# Tuning a minibinder against 7,8-dihydroneopterin aldolase

A tryptophan on a helix offers the largest ring at this site on bacterial 7,8-dihydroneopterin aldolase, an enzyme of folate synthesis. Nearby lie a loop phenylalanine and many charged side chains. All structures and binding effects here are computed predictions, with no laboratory measurements behind them.

Target sequence: MEEIEDLALVRIENLKLRTIIGINEWERKEKQDVTVNIKIRFDATRAGQSDRIEDTVNYKAITKKVIKTVEESEFYLVEKLARAILDISMEDPRVVWASVKLDKPFALRFADSVSIEVSDRRR

Starting binder, 83 residues: GEEPYIAISLKGLERFFKLQREKGVLSNPALFEVDPKTDTVYAFPRRIAKYAKWLSKDPKEQERIAKVMIEVLEEIKKEEEAQ

Backbone model:
Amino acid sequence: MEEIEDLALVRIENLKLRTIIGINEWERKEKQDVTVNIKIRFDATRAGQSDRIEDTVNYKAITKKVIKTVEESEFYLVEKLARAILDISMEDPRVVWASVKLDKPFALRFADSVSIEVSDRRR
Amino acid sequence: GEEPYIAISLKGLERFFKLQREKGVLSNPALFEVDPKTDTVYAFPRRIAKYAKWLSKDPKEQERIAKVMIEVLEEIKKEEEAQ
Repeated sequence: MEEIEDLALVRIENLKLRTIIGINEWERKEKQDVTVNIKIRFDATRAGQSDRIEDTVNYKAITKKVIKTVEESEFYLVEKLARAILDISMEDPRVVWASVKLDKPFALRFADSVSIEVSDRRR
Repeated sequence: GEEPYIAISLKGLERFFKLQREKGVLSNPALFEVDPKTDTVYAFPRRIAKYAKWLSKDPKEQERIAKVMIEVLEEIKKEEEAQ
């Protein structure tokens, strides 16, 4: 596999969650709304040929673990939360590349959202 | 022009979250602007309305959420002004 863009792309879109996030004391006492977008690339050739579920990436299982991890977390930094989600997205060794975009939709009064996007590639 | 706001104390914000939890109405600390030098918290009814629309697509539920949040904030403001 020489090119990532040639791999199948799975999107988990607009996953709305609540978590404790931020460094300010008022942020430690009440959950904030966040929106999570995950992209995963893997080689889907076998799944496309076999039509068998064991040959594809289990995005339902990934989503369930992301929900649990995010909703139970109390991180200070969005970078740490985004990394935790990215690590979950990369757990299946068949995942070649993943990215996580984490939005705080009410973080700024005059903007729709503030977001961080992190990615990783299996070497 | 200047955007309308409700100003309360940082202690008032803690009380607001407690009351919202008791009423079963979600809230989000990111909705508020906090001046840490004075411990003044600014809530904006327009932003509260946007949050209600983000939480629900039902216009009646949107109105209920926004009304409850604003009413609780106004009551806390009145209590603090009486002190």

Each variant is built on the running best and compared with it. Mutations are always in the binder.

## E to K at position 3, L to S at 10, S to D at 27

With these three mutations, computed binding falls sharply. Before, binder E3 forms a salt bridge with target R109, L10 rests on target W26, and S27 has a backbone hydrogen bond with target R18. Afterward, no reliable pose emerges. Charge reversal beside an arginine and loss of a nonpolar side chain are plausible costs, but the effects cannot be separated.

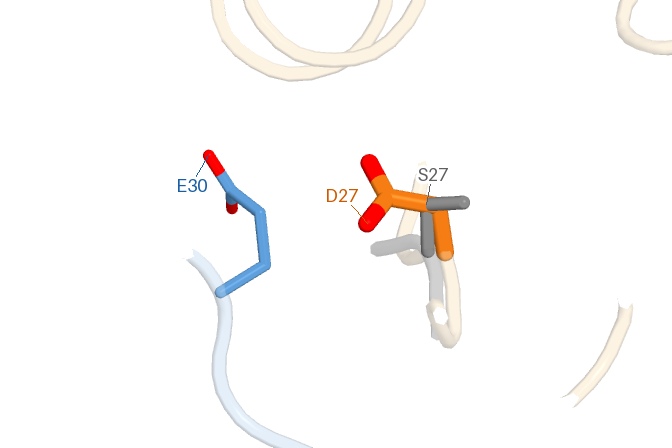
S to D at position 27 near target E30, with the old side chain gray, the new one orange and target residues blue. Only one of the repeated predictions is pictured each time, with dashes for its possible hydrogen bonds; the text goes by what most predictions agree on, which may be fewer bonds.

## N to W at position 28, R to I at 47, Y to R at 51

This variant ranks far lower. Binder W28 still touches target Q32 but drops the hydrogen bond to D33, and I47 stays against target R109 without bonding to the F106 backbone. Binder R51 trades the tyrosine's hydrogen bonds and ring packing for a salt bridge to target D33. Binder A30 and L31 also leave target F106, and P29 leaves W26, suggesting wider disruption.

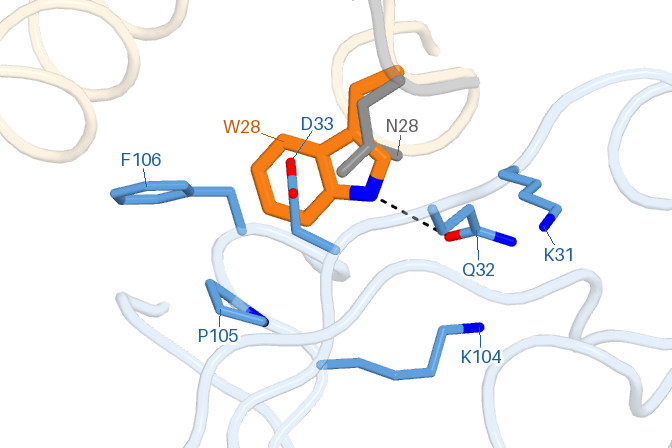
N to W at position 28, with target Q32, D33 and F106.

## P to D at position 29

This mutation is predicted to be very harmful. The binder's loop proline nestles against target W26, E30 and Q32; with aspartate, the complex cannot be modelled confidently. Aspartate probably loosens the loop while bringing negative charge toward target E30.

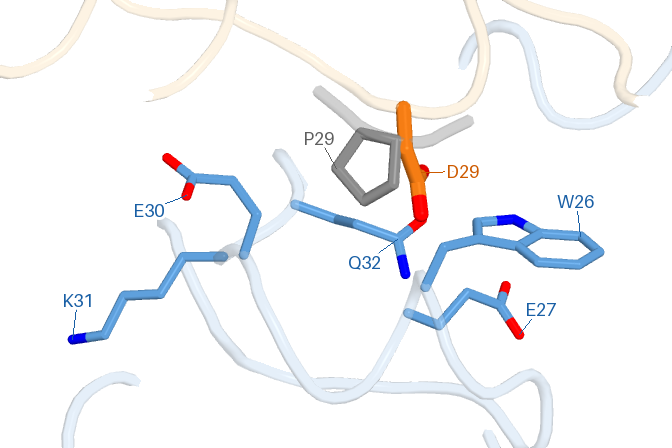
P to D at position 29, among target W26, E27, E30 and Q32.

## F to Y at position 44

The change is predicted to be harmless, with no clear gain. Both rings lie against target R109, and the tyrosine adds a hydrogen bond to it, while binder P29 loses touch with target W26. An extra hydrogen bond need not improve a design.

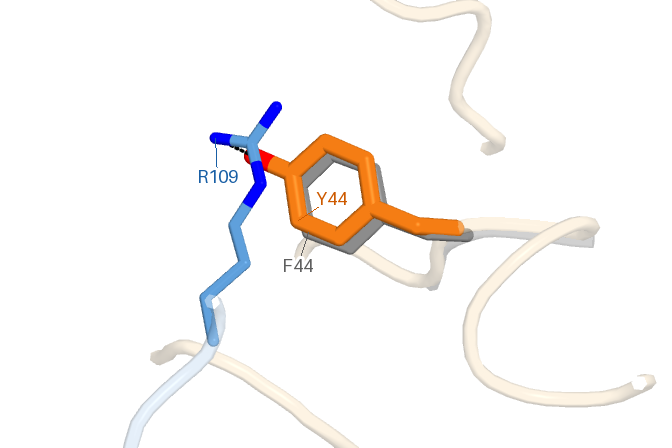
F to Y at position 44, beside target R109.

## L to N at position 26

Computed binding holds about level. Asparagine packs against target R18 as the binder's leucine does, so this loop position appears to accept a polar side chain of similar size.

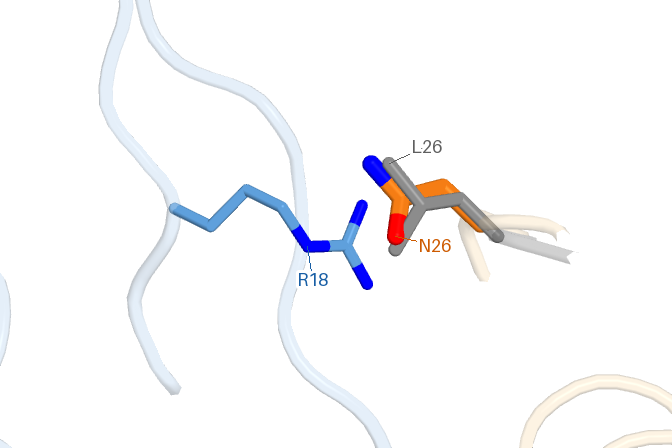
L to N at position 26, beside target R18.

## E to P at position 3, V to I at 34, W to F at 54

The combination ranks lower. Binder P3 gives up the salt bridge to target R109, while I34 stays on target W26. Binder F54 keeps the tryptophan's packing against target K16, D33, P105 and F106, adding a backbone hydrogen bond with K16. The missing salt bridge is a reasonable suspect, though untested alone.

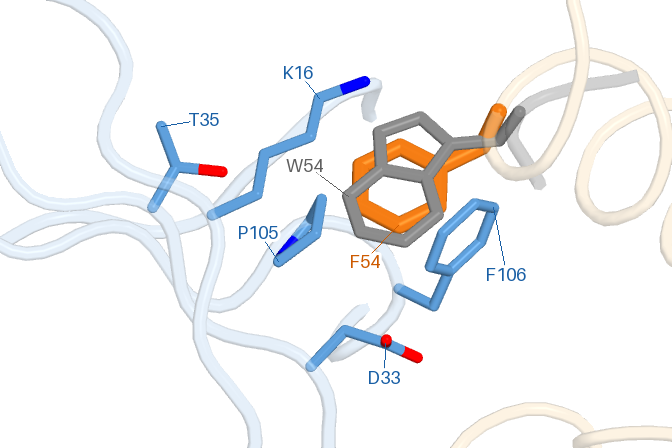
W to F at position 54, with target K16, D33, P105 and F106.

## L to M at position 10, E to H at 14, K to F at 50

Computed binding goes down. Binder M10 remains on target W26, and F50 packs against target F106, which the lysine only grazes. However, H14 loses the glutamate's salt bridge to target K29, and binder P29 slips off W26. These losses may outweigh the new ring contact.

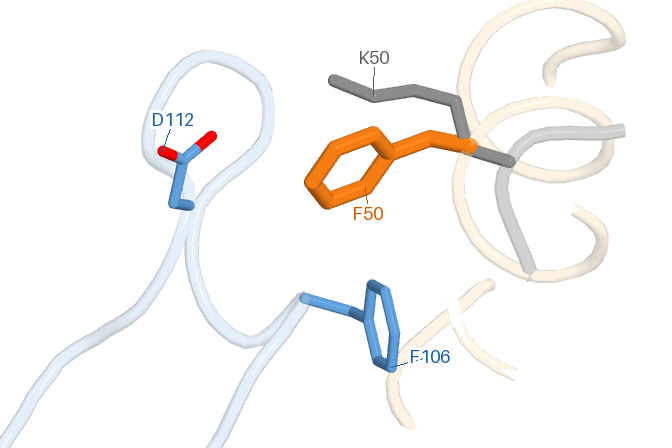
K to F at position 50, near target F106 and D112.

## N to S at position 28

This mutation is predicted to be helpful, and the variant becomes the running best. The binder's asparagine packs on target Q32 and hydrogen-bonds to D33, whereas serine merely brushes them and K31. Binder L10 and P29 also lose contact with target W26. The contacts do not explain the gain; perhaps a smaller residue suits the loop's shape.

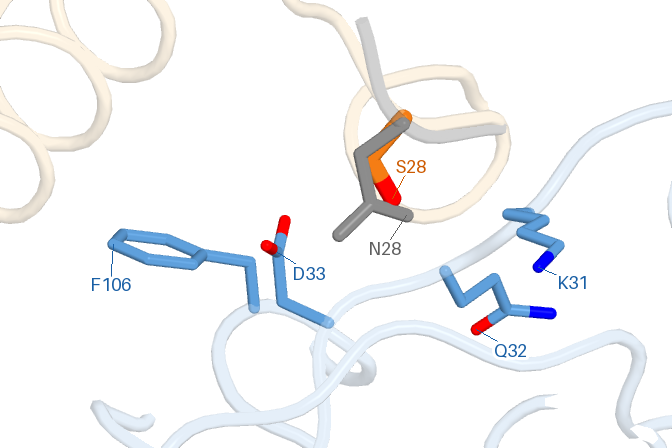
N to S at position 28, near target K31, Q32 and D33.

## R to M at position 47

Computed binding goes up, and M47 is carried forward with S28. Methionine, on the binder's second helix, gives up the hydrogen bond to the target F106 backbone but still packs against R109. Removing a positive charge beside that arginine plausibly eases repulsion. Elsewhere, binder L10 and P29 regain target W26 and A30 reaches Q32, although binder K50 loses a salt bridge to target D112 and W54 a backbone hydrogen bond with K16.

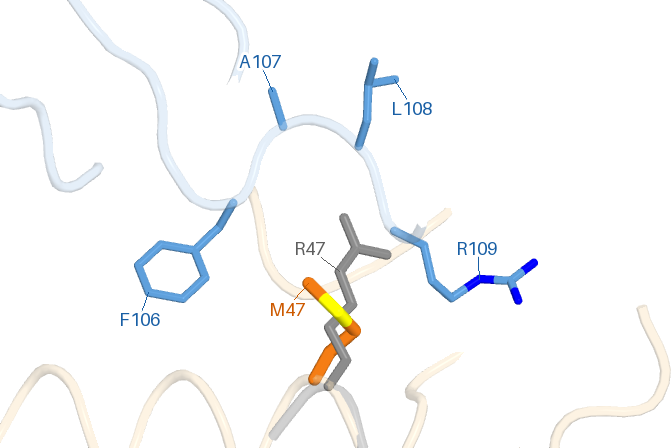
R to M at position 47, beside target F106 and R109.

## L to I at position 31

The variant ranks about the same and is not kept. Either isomer covers target F106, as suits a nonpolar side chain facing a ring. Binder M47 also reaches F106, and K50 hydrogen-bonds to the target A111 backbone, without evident benefit.

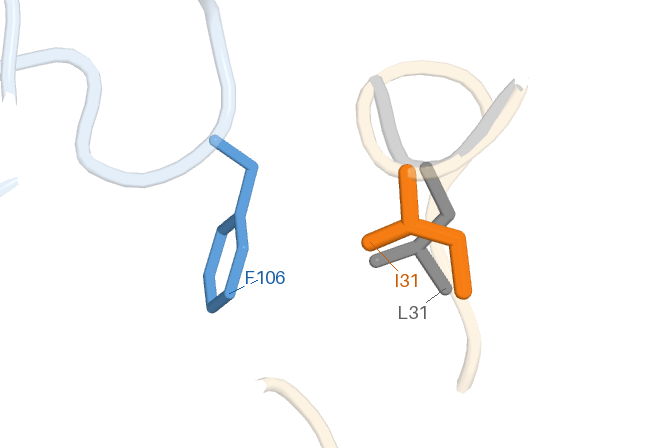
L to I at position 31, against target F106.

## P to E at position 36, K to R at 50, W to Y at 54

Together these mutations rank higher, and all three enter the running best. Binder E36 reaches target W26, where proline has no lasting contact. R50 packs on target F106 as the lysine does, and binder M47 joins it. Y54 preserves the packing against target K16, D33, P105 and F106 but loses a hydrogen bond to D33. Fuller coverage of the two target rings may explain the gain, though no single mutation can take credit.

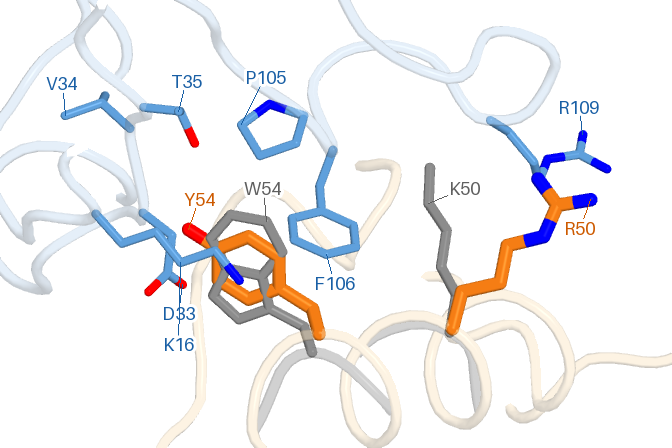
W to Y at position 54 and K to R at 50, with target K16, D33, P105, F106 and R109.

## L to A at position 26

The mutation is predicted to be harmful. Alanine scarcely reaches target R18, against which the binder's leucine packs. Since asparagine is tolerated here, reach probably matters more than nonpolar character.

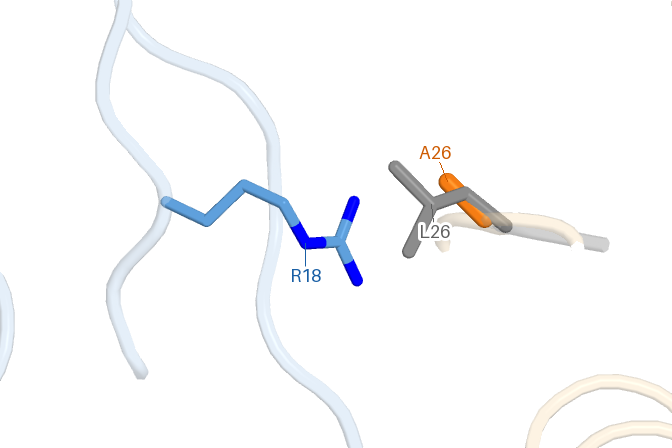
L to A at position 26, near target R18.

## E to W at position 36

Computed binding goes down. The binder's glutamate lies against target W26, but tryptophan finds no stable contact with the target. Two rings might be expected to stack, yet this bulky one apparently cannot fit in the right orientation.

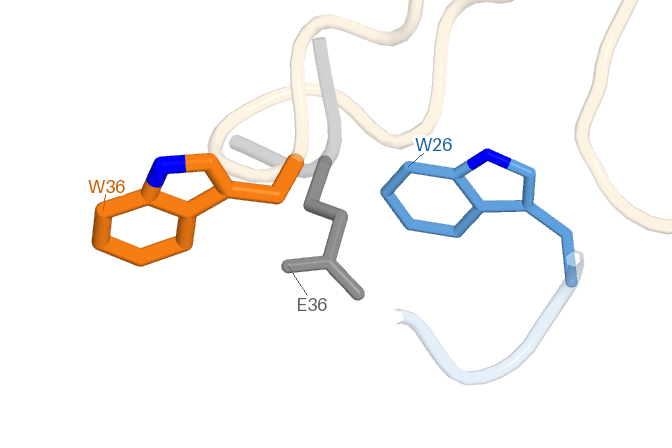
E to W at position 36, near target W26.

## E to M at position 36

This substitution is predicted to be harmless, and E36 stays. Methionine packs on target W26 just as glutamate does. The position seems to favor a flexible, unbranched side chain, with charge optional.

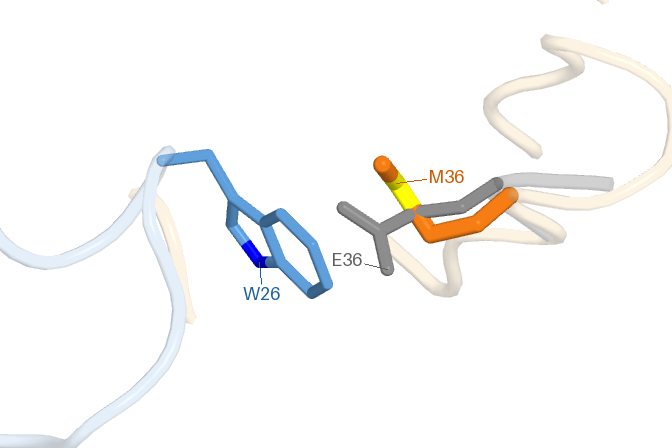
E to M at position 36, beside target W26.

## L to A at position 31

The variant ranks much lower. Alanine loses the leucine's contact with target F106, and binder P29 comes away from target W26 and E27. Given that isoleucine is tolerated, nonpolar bulk here likely both covers F106 and holds the binder's loop in place.

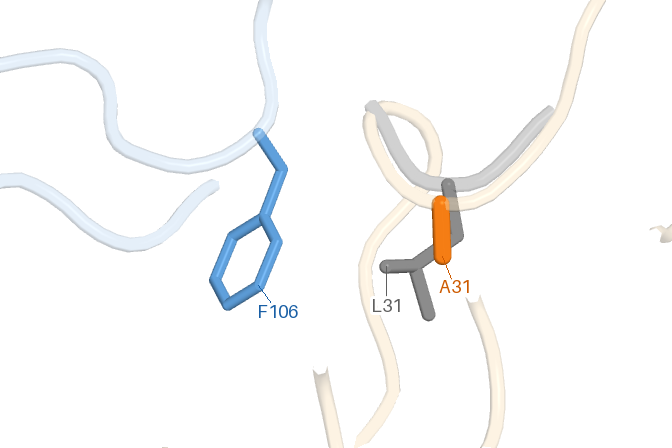
L to A at position 31, near target F106.

## F to K at position 17

Computed binding drops steeply. The phenylalanine, on the binder's first helix, packs against target E30. Lysine could in principle pair with that acid, yet the model finds no dependable pose. The ring may supply packing, possibly within the binder too, that a charge cannot replace.

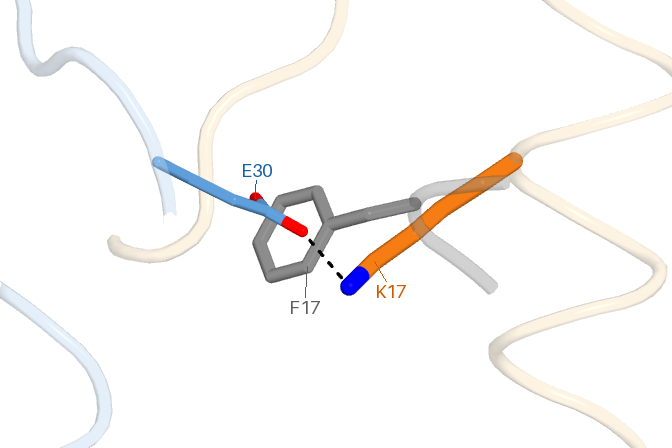
F to K at position 17, near target E30.

## F to Y at position 44, on the updated binder

Again the ranking is essentially unchanged, and F44 stays. Tyrosine packs against target R109, this time without a hydrogen bond. The shared ring appears to be enough.

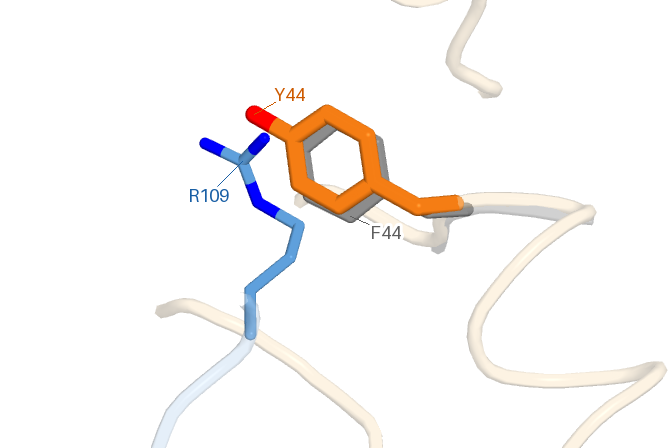
F to Y at position 44, next to target R109.

## A to Y at position 30, R to V at 50, Y to V at 51

These mutations are predicted to be severely harmful. In the running best, binder A30 fits against target Q32 and F106, R50 lies on F106, and Y51 hydrogen-bonds to R18 and D33 while packing on D33 and F106. The variant has no trustworthy pose. Tyrosine may crowd position 30, while the valines shorten two contacting side chains and suit a helix poorly.

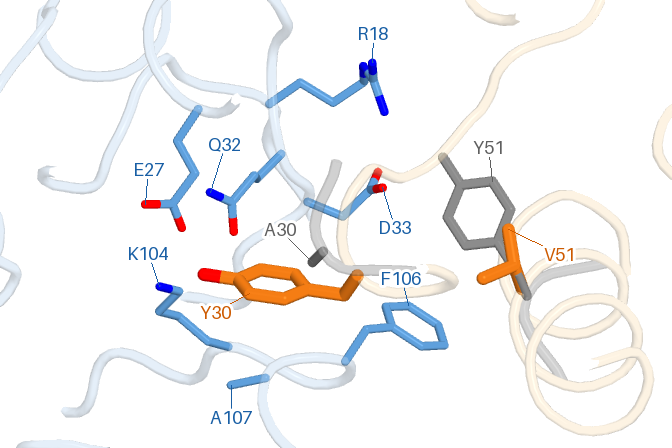
A to Y at position 30 and Y to V at 51, overlaid on the earlier design's pose, with target R18, Q32, D33 and F106.

## F to Q at position 17, A to I at 30, Y to Q at 54

This variant ranks far lower, and its placement on the target is uncertain. It removes the binder rings that meet target E30 and the patch around P105, and enlarges the alanine beside target Q32 and F106. Any of these could contribute.

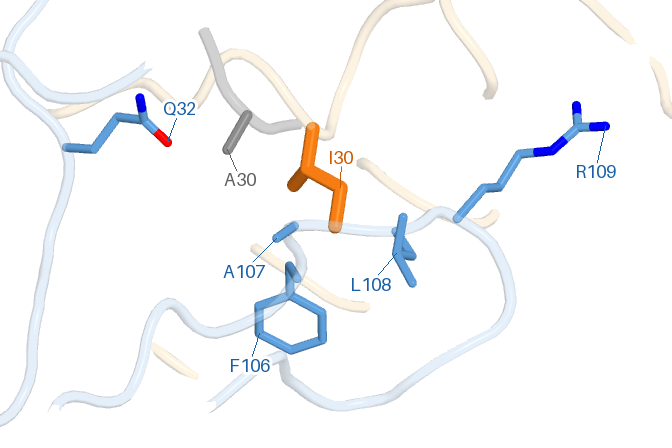
A to I at position 30, near target Q32, F106 and R109.

## What the predictions favor

The overall best carries N to S at position 28, P to E at 36, R to M at 47, K to R at 50 and W to Y at 54. It ranks far above the start, with a confidently predicted interface.

Final sequence: GEEPYIAISLKGLERFFKLQREKGVLSSPALFEVDEKTDTVYAFPRMIARYAKYLSKDPKEQERIAKVMIEVLEEIKKEEEAQ

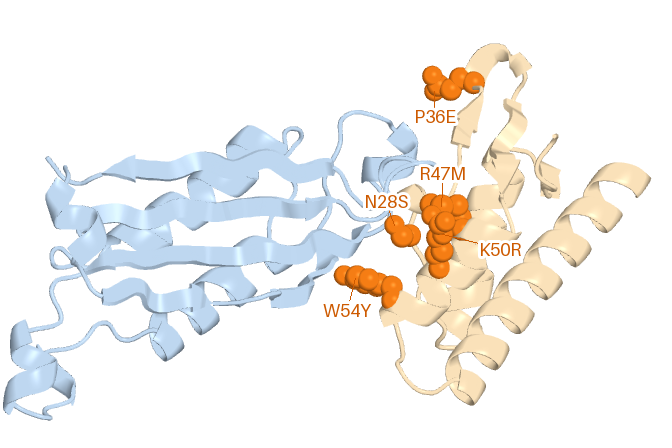
The final complex, with the target pale blue, the binder pale orange and side chains that differ from the start as orange spheres.

The predictions favor close packing around the target's two rings. Target F106 is surrounded by binder A30, L31, M47, R50, Y51 and Y54, with leucine or isoleucine preferred to alanine at 31. Target W26 meets binder P29, V34 and position 36, where flexible glutamate or methionine fares better than tryptophan.

Around target R109, they favor uncharged methionine over arginine at binder position 47 and accept either phenylalanine or tyrosine at 44. Binder position 17 prefers its ring against target E30, position 26 needs enough length to reach target R18, and position 28 does better with serine than asparagine.

Some features are supported only by combined mutations: a small residue at binder position 30, aromatics at 51 and 54, and the acids E3 and E14 facing target R109 and K29. These are sensible to keep, as is the untested salt bridge from binder R21 to target E30.

Above all, the predictions warn against trimming binder L31 to alanine or exchanging P29 or F17 for a charged residue. At this highly charged site, well-fitted packing appears to count for more than an added polar contact.